# Substitutions in a minibinder against a NadR/Ttd14 AAA domain protein

The target is a NadR/Ttd14 AAA domain-containing protein from Alphaproteobacteria.

Target sequence: MDTAPHHHPHRIGITGSAGVGKTTLAEALGGRLDLPVMAEAMRPLLEAGFDLHTLTREGHRALIRAQADALVRAMAQADGGFVTDRTPLDFAAHWLSNGFGVDDPAATEALLARAVAAMADYSAVLLLPWGCIPLEDDGVRFPNPWMQLHFQELVAGLCRRWVDPARLVIVPDRAMAPEARLDWVLRRLGPG

Starting binder sequence: STREKMLKYLQDLADILEEQAREDPGNVDIAAEAAVIRKMMQAVRDNPDLSVSEALRKLAEEQQ

Modelled complex:
Amino acid sequence: MDTAPHHHPHRIGITGSAGVGKTTLAEALGGRLDLPVMAEAMRPLLEAGFDLHTLTREGHRALIRAQADALVRAMAQADGGFVTDRTPLDFAAHWLSNGFGVDDPAATEALLARAVAAMADYSAVLLLPWGCIPLEDDGVRFPNPWMQLHFQELVAGLCRRWVDPARLVIVPDRAMAPEARLDWVLRRLGPG
Amino acid sequence: STREKMLKYLQDLADILEEQAREDPGNVDIAAEAAVIRKMMQAVRDNPDLSVSEALRKLAEEQQ
């Protein structure tokens, strides 16, 4: 992109299990850094009363691929910095947690390669901890902490394997008020 | 409405997959996935008196 003559804008991806505070942090960072926020892909569906429990495996698979591709396309089309509430690896973790890696190794390889390539576009990837914020029932997702742990370990493993350690920011596994978490992150990101 | 916003969002997702299917016509999975999204959209449109959840459950039952 032709917008980086002498400095690189912040491109921040926020990842971690559902209910760990990704959306709150994404919006706080967007406001503080004056960056557009690319919202959680499931929000329009959840607001309309979409129930993931009734979704067929084929429907779930199609949504994961389409949403991953939509995010990658939005990132590629952006002219400047941004914050994303989820990353392409979040969708890869959903794909794997649903067992599609067992069902279709070739499609899984293609999905992973695409997600990993897109992760290089971030200047920082923020991995939020699981277990320090009480689980809430959002009316659509099952409030099952062990499914959330499963997802967390998948996405953390993908990040540790394929995100450059210099760009991977592991947010401390301790209770922090939302503003303290924001301040901690801003110190780690530096002046930009 | 939230229903209409959801349907437009699903349409945008299906459009993305259909574009990719045209760029890679040998990958029949992408076209099939786009078709699944379009079936979900149609089930919701065909059942305006059902909730989104009920319409999608009805679709899932018809496919068994």

All structures and binding changes described here are computational predictions, and none has been confirmed by measurement.

Round 1. With the substitution Q20R in helix 1, the starting binder is predicted to bind more strongly. Gln20 hydrogen-bonds to target Asp69, whereas arginine forms a salt bridge with it. The ion pair probably outweighs repulsion from nearby target Arg65 and Arg114, although contacts also shift elsewhere. This design becomes the template, the best so far and the basis for further substitution.

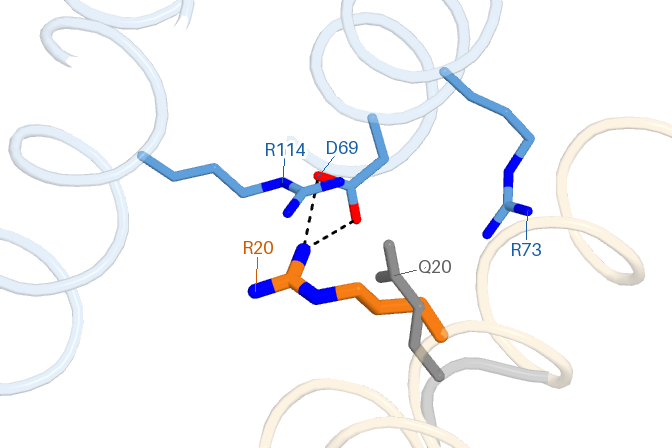
Q20R, with the old side chain in gray, the new one in orange, and target Asp69, Arg73 and Arg114 in blue. Here and below, any dashes link polar atoms that lie close in one sampled model; the description keeps to bonds found in a majority of the models.

Round 2. Predicted binding after M6V in helix 1 is essentially unchanged. Both side chains rest against target Leu45 and Phe50, suggesting that a smaller hydrophobic residue covers this patch adequately. The template keeps Met6.

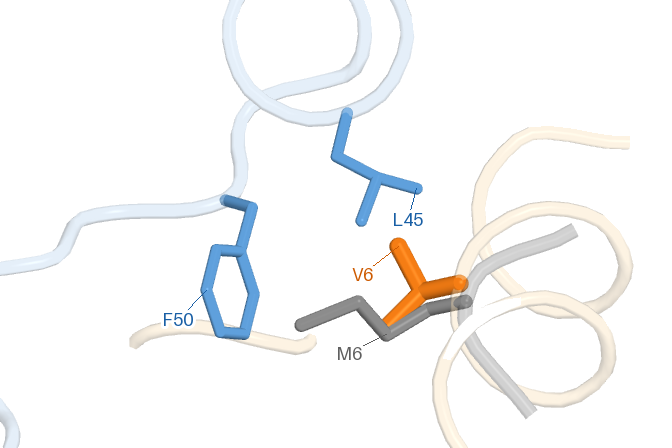
M6V beside target Leu45 and Phe50.

Round 3. The modelled interface after Y9F in helix 1 is more stable. Removing the hydroxyl sacrifices a hydrogen bond to target Gln67, but the ring lies against that residue and still meets target Ala41, Met42 and Leu45. In this largely nonpolar site, the bond may not repay the cost of stripping water from the hydroxyl. Phe9 joins the template.

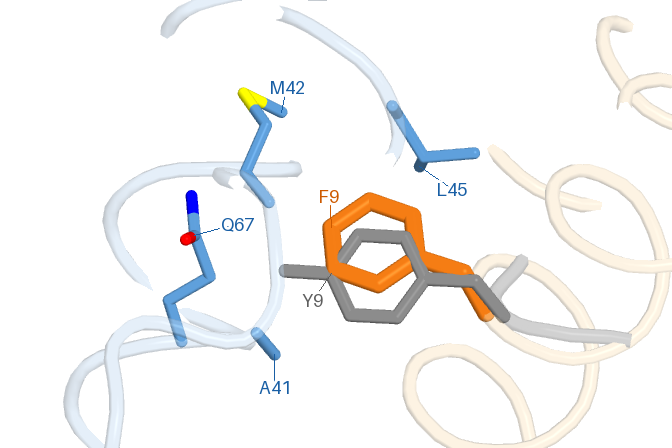
Y9F among target Ala41, Met42, Leu45 and Gln67.

Round 4. With S53L in helix 3, the binder is expected to bind much less strongly. Ser53 hydrogen-bonds to the backbone of target Asp51. Leucine touches target Asp51 and Thr54 but cannot supply that bond, and binder Arg57 also loses its salt bridge to Asp51. This loop appears to need a polar partner, and Ser53 stays.

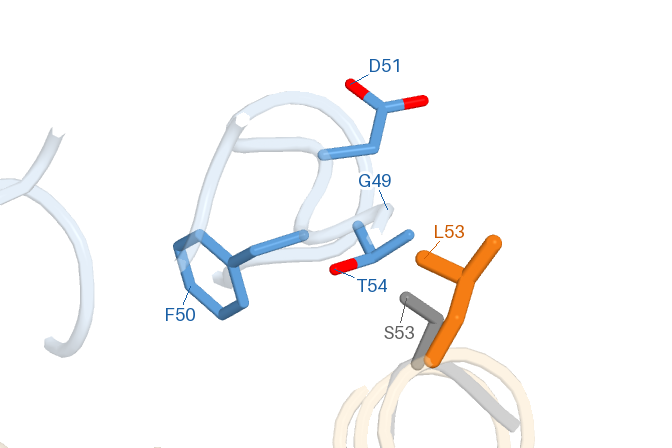
S53L with target Gly49, Phe50, Asp51 and Thr54.

Round 5. Computed binding after E33I in helix 2 is reduced. Glu33 forms salt bridges with target Arg61 and Arg65. With isoleucine, the binder sits differently and the side chain meets target Phe50, Leu55 and Leu63 instead. The acid probably helps orient the binder, and the template retains it.

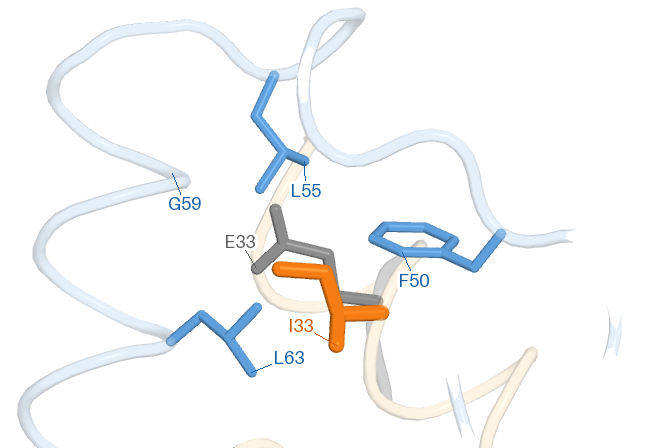
E33I, with the old binder laid onto the new pose, near target Phe50, Leu55, Gly59 and Leu63.

Round 6. The interface after T2I, at the start of helix 1, is predicted to be about as stable as before. Isoleucine keeps threonine's contact with target Ala48 and also reaches target Phe50, but the added hydrophobic contact brings no evident benefit. Thr2 stays.

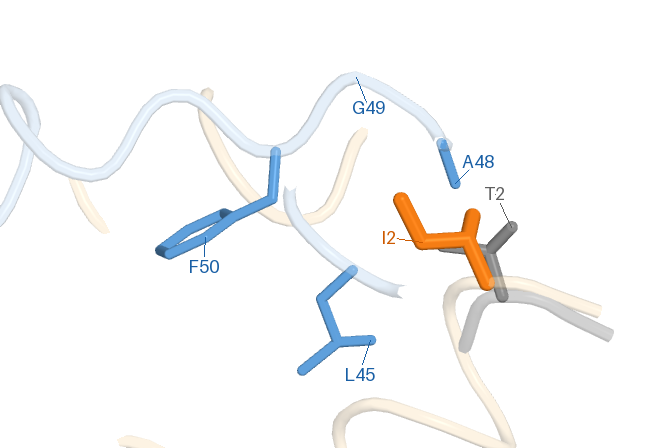
T2I alongside target Leu45, Ala48, Gly49 and Phe50.

Round 7. If the binder carries S53E, it is predicted to bind much more weakly. Glutamate gives up serine's backbone hydrogen bond and places a negative charge beside target Asp51, which loses its salt bridge with binder Arg57. Repulsion probably compounds the loss of these polar links. The template is unchanged.

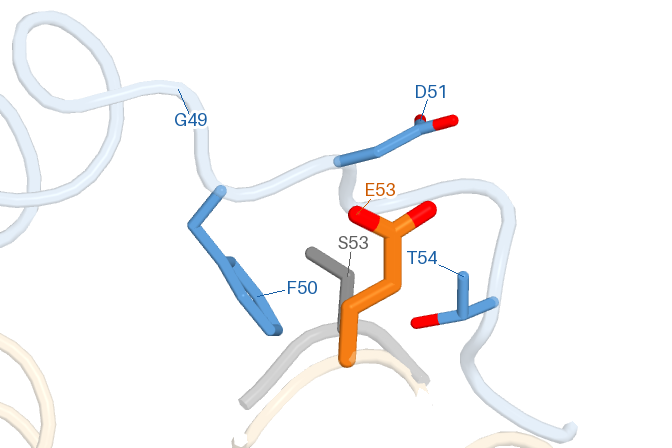
S53E near target Gly49, Phe50, Asp51 and Thr54.

Round 8. Predicted binding after K5L in helix 1 is sharply reduced. Lys5 only grazes target Leu45, and leucine only grazes target Gln77. Binder Val36 loses contact with target Glu58, but these small changes do not explain so large an effect. Lys5 is retained.

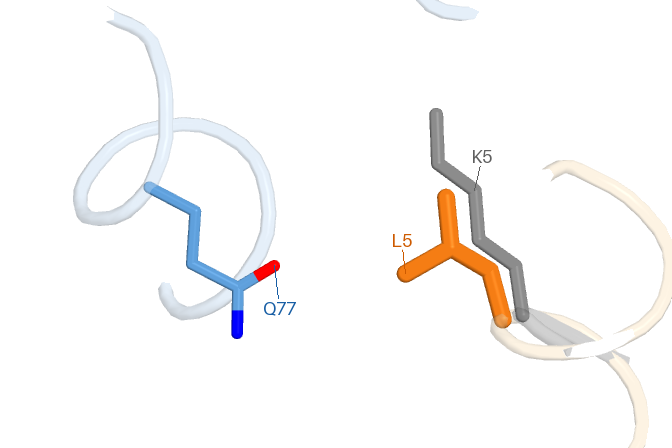
K5L and target Gln77, with the old binder superimposed on the new pose.

Round 9. The computed interface after S53N is more stable. Asparagine preserves serine's hydrogen bond to the backbone of target Asp51, adds one to that of Gly49, and fits against target Phe50, Asp51 and Thr54. This closer match between amide and loop seems to outweigh the lost contact between binder Val52 and target Phe50. Asn53 enters the template.

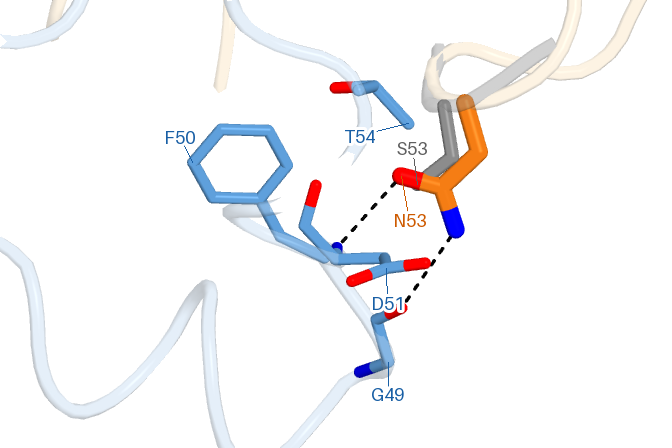
S53N beside target Gly49, Phe50, Asp51 and Thr54.

Round 10. With N53Y, the new template is expected to bind far less strongly. Tyrosine merely brushes target Gly49, giving up asparagine's backbone hydrogen bonds and close packing. Its ring is probably too bulky to place the hydroxyl where the amide sits. Asn53 stays.

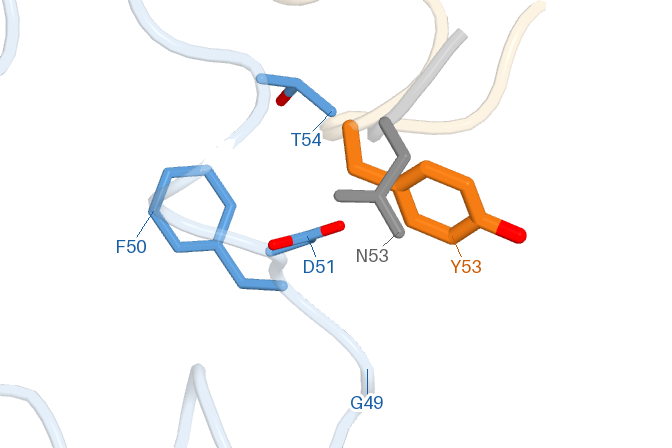
N53Y with target Gly49, Phe50, Asp51 and Thr54.

Round 11. Modelled binding after E33D is about the same. The shorter acid keeps the salt bridge to target Arg65 and the contact with Ala62 but no longer reaches Arg61. Binder Asp29 gains a bridge to target Arg65. Together with round 5, this suggests that charge matters more than length here. The template keeps Glu33.

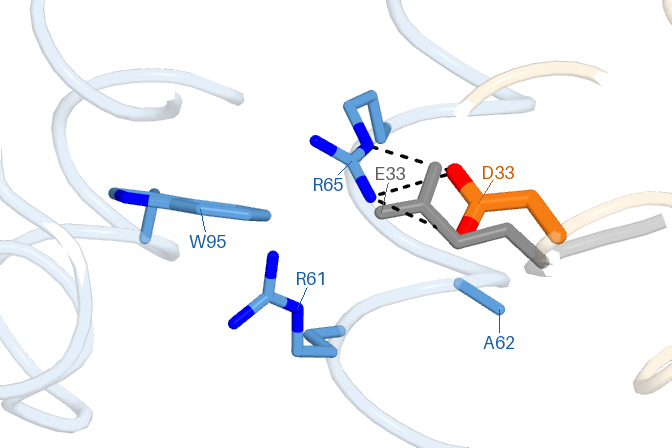
E33D among target Arg61, Ala62, Arg65 and Trp95.

Round 12. The interface after L17F in helix 1 is predicted to be much less stable. Phenylalanine keeps leucine's contacts with target Arg65 and Ala66 and adds Asp69. However, binder Ile37 parts from target Ala62 and Leu63, and binder Met40 from target Leu55. The larger ring may wedge helix 2 away from the surface. Leu17 remains.

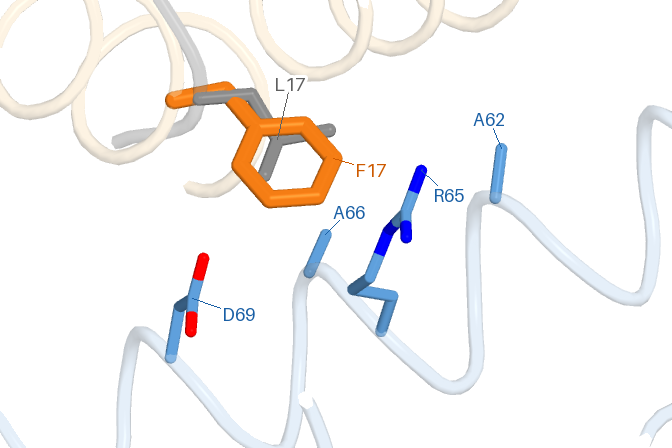
L17F near target Ala62, Arg65, Ala66 and Asp69.

Round 13. If the binder carries R20Y, it is predicted to bind much less strongly. Tyrosine hydrogen-bonds to target Asp69 and the backbone of target Arg65, but arginine's salt bridge is gone and the binder adopts another pose. The neutral ring apparently cannot sustain the earlier arrangement. Arg20 stays.

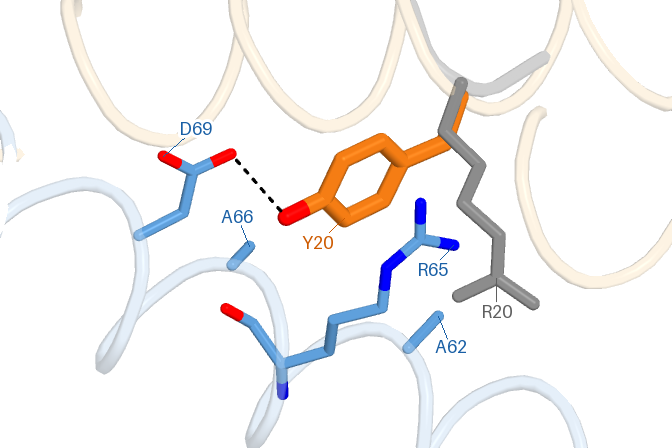
R20Y, with the old binder overlaid on the new pose, beside target Ala62, Arg65, Ala66 and Asp69.

Round 14. Computed binding after D29S in helix 2 is essentially unchanged. Asp29 pairs with target Arg61 but also lies near the negative charge of target Asp104. Serine hardly reaches either, so the lost attraction and relieved repulsion may cancel. The template retains Asp29.

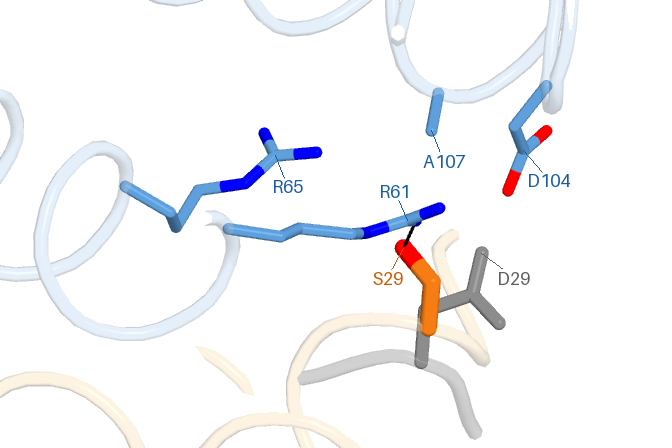
D29S with target Arg61, Arg65, Asp104 and Ala107.

Round 15. The modelled interface after E19D in helix 1 is about as stable as before. In the template, Glu19 makes only glancing contact with target Arg73, whereas aspartate forms a salt bridge with it. Competition from water may leave this pair worth little. Glu19 is kept.

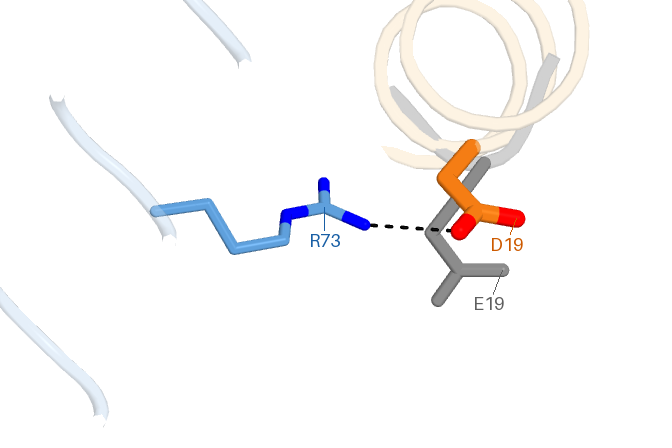
E19D beside target Arg73.

Round 16. With R20E, the binder is expected to bind about as strongly as before. Reversing the charge replaces the bridge to target Asp69 with repulsion, but creates bridges to target Arg73 and Arg114. This mixed patch seems to accept either charge, provided the side chain finds an opposite partner. The template keeps Arg20.

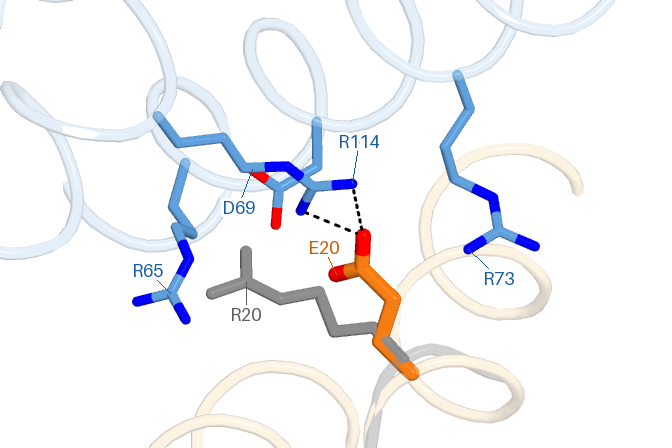
R20E among target Arg65, Asp69, Arg73 and Arg114.

Round 17. Predicted binding after R57D in helix 3 is little changed. Aspartate loses arginine's salt bridge to target Asp51 and rests against target Thr54. The bridge thus seems dispensable, at least with binder Asn53 present, which points toward the lost backbone bond as the larger problem in rounds 4 and 7. Arg57 stays.

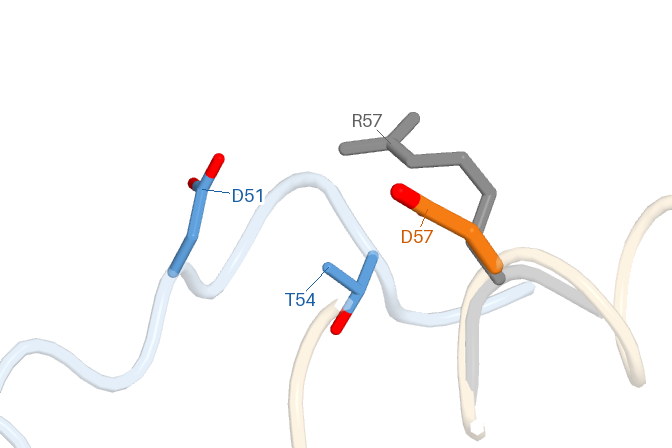
R57D near target Asp51 and Thr54.

Round 18. The computed interface after M40S in helix 2 is far less stable. Met40 lies against target Leu55 and Leu63, while serine makes no consistent contact with the target. A short polar side chain probably leaves this hydrophobic patch uncovered. Met40 is retained.

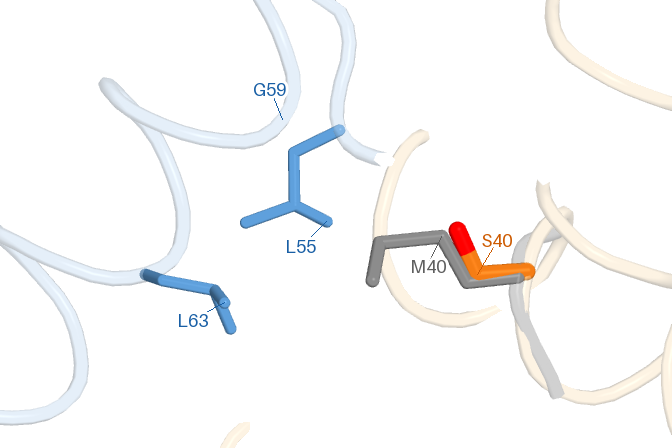
M40S with target Leu55, Gly59 and Leu63.

The best design is the template from round 9, which carries Y9F, Q20R and S53N. It is predicted to bind much more strongly than the starting binder, and its interface is modelled with confidence.

Final binder sequence: STREKMLKFLQDLADILEERAREDPGNVDIAAEAAVIRKMMQAVRDNPDLSVNEALRKLAEEQQ

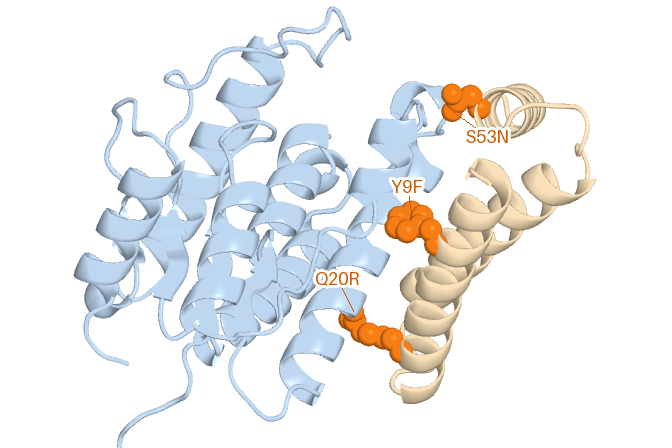
The final complex, with the target in pale blue, the binder in pale orange, and the side chains from Y9F, Q20R and S53N as orange spheres.

Against this target, the predictions favor a closely fitted hydrophobic face. On helix 1, binder Met6 (or valine) and Phe9 cover the patch around target Leu45, while binder Leu13, Ile16 and Leu17 follow the target helix from Arg65 to Arg73. On helix 2, binder Ile37 meets target Leu63, and position 40 appears to need a long nonpolar side chain to cover target Leu55 and Leu63.

Around that face, the predictions favor asparagine at binder position 53 to bond with the backbone of target Gly49 and Asp51, an acid at position 33 facing target Arg65, and arginine or glutamate at position 20. They disfavor leucine, glutamate or tyrosine at 53, the aromatic rings tried at 17 and 20, isoleucine at 33, serine at 40 and, for unclear reasons, leucine at 5. The substitutions tried at binder positions 2, 19, 29 and 57 make little predicted difference.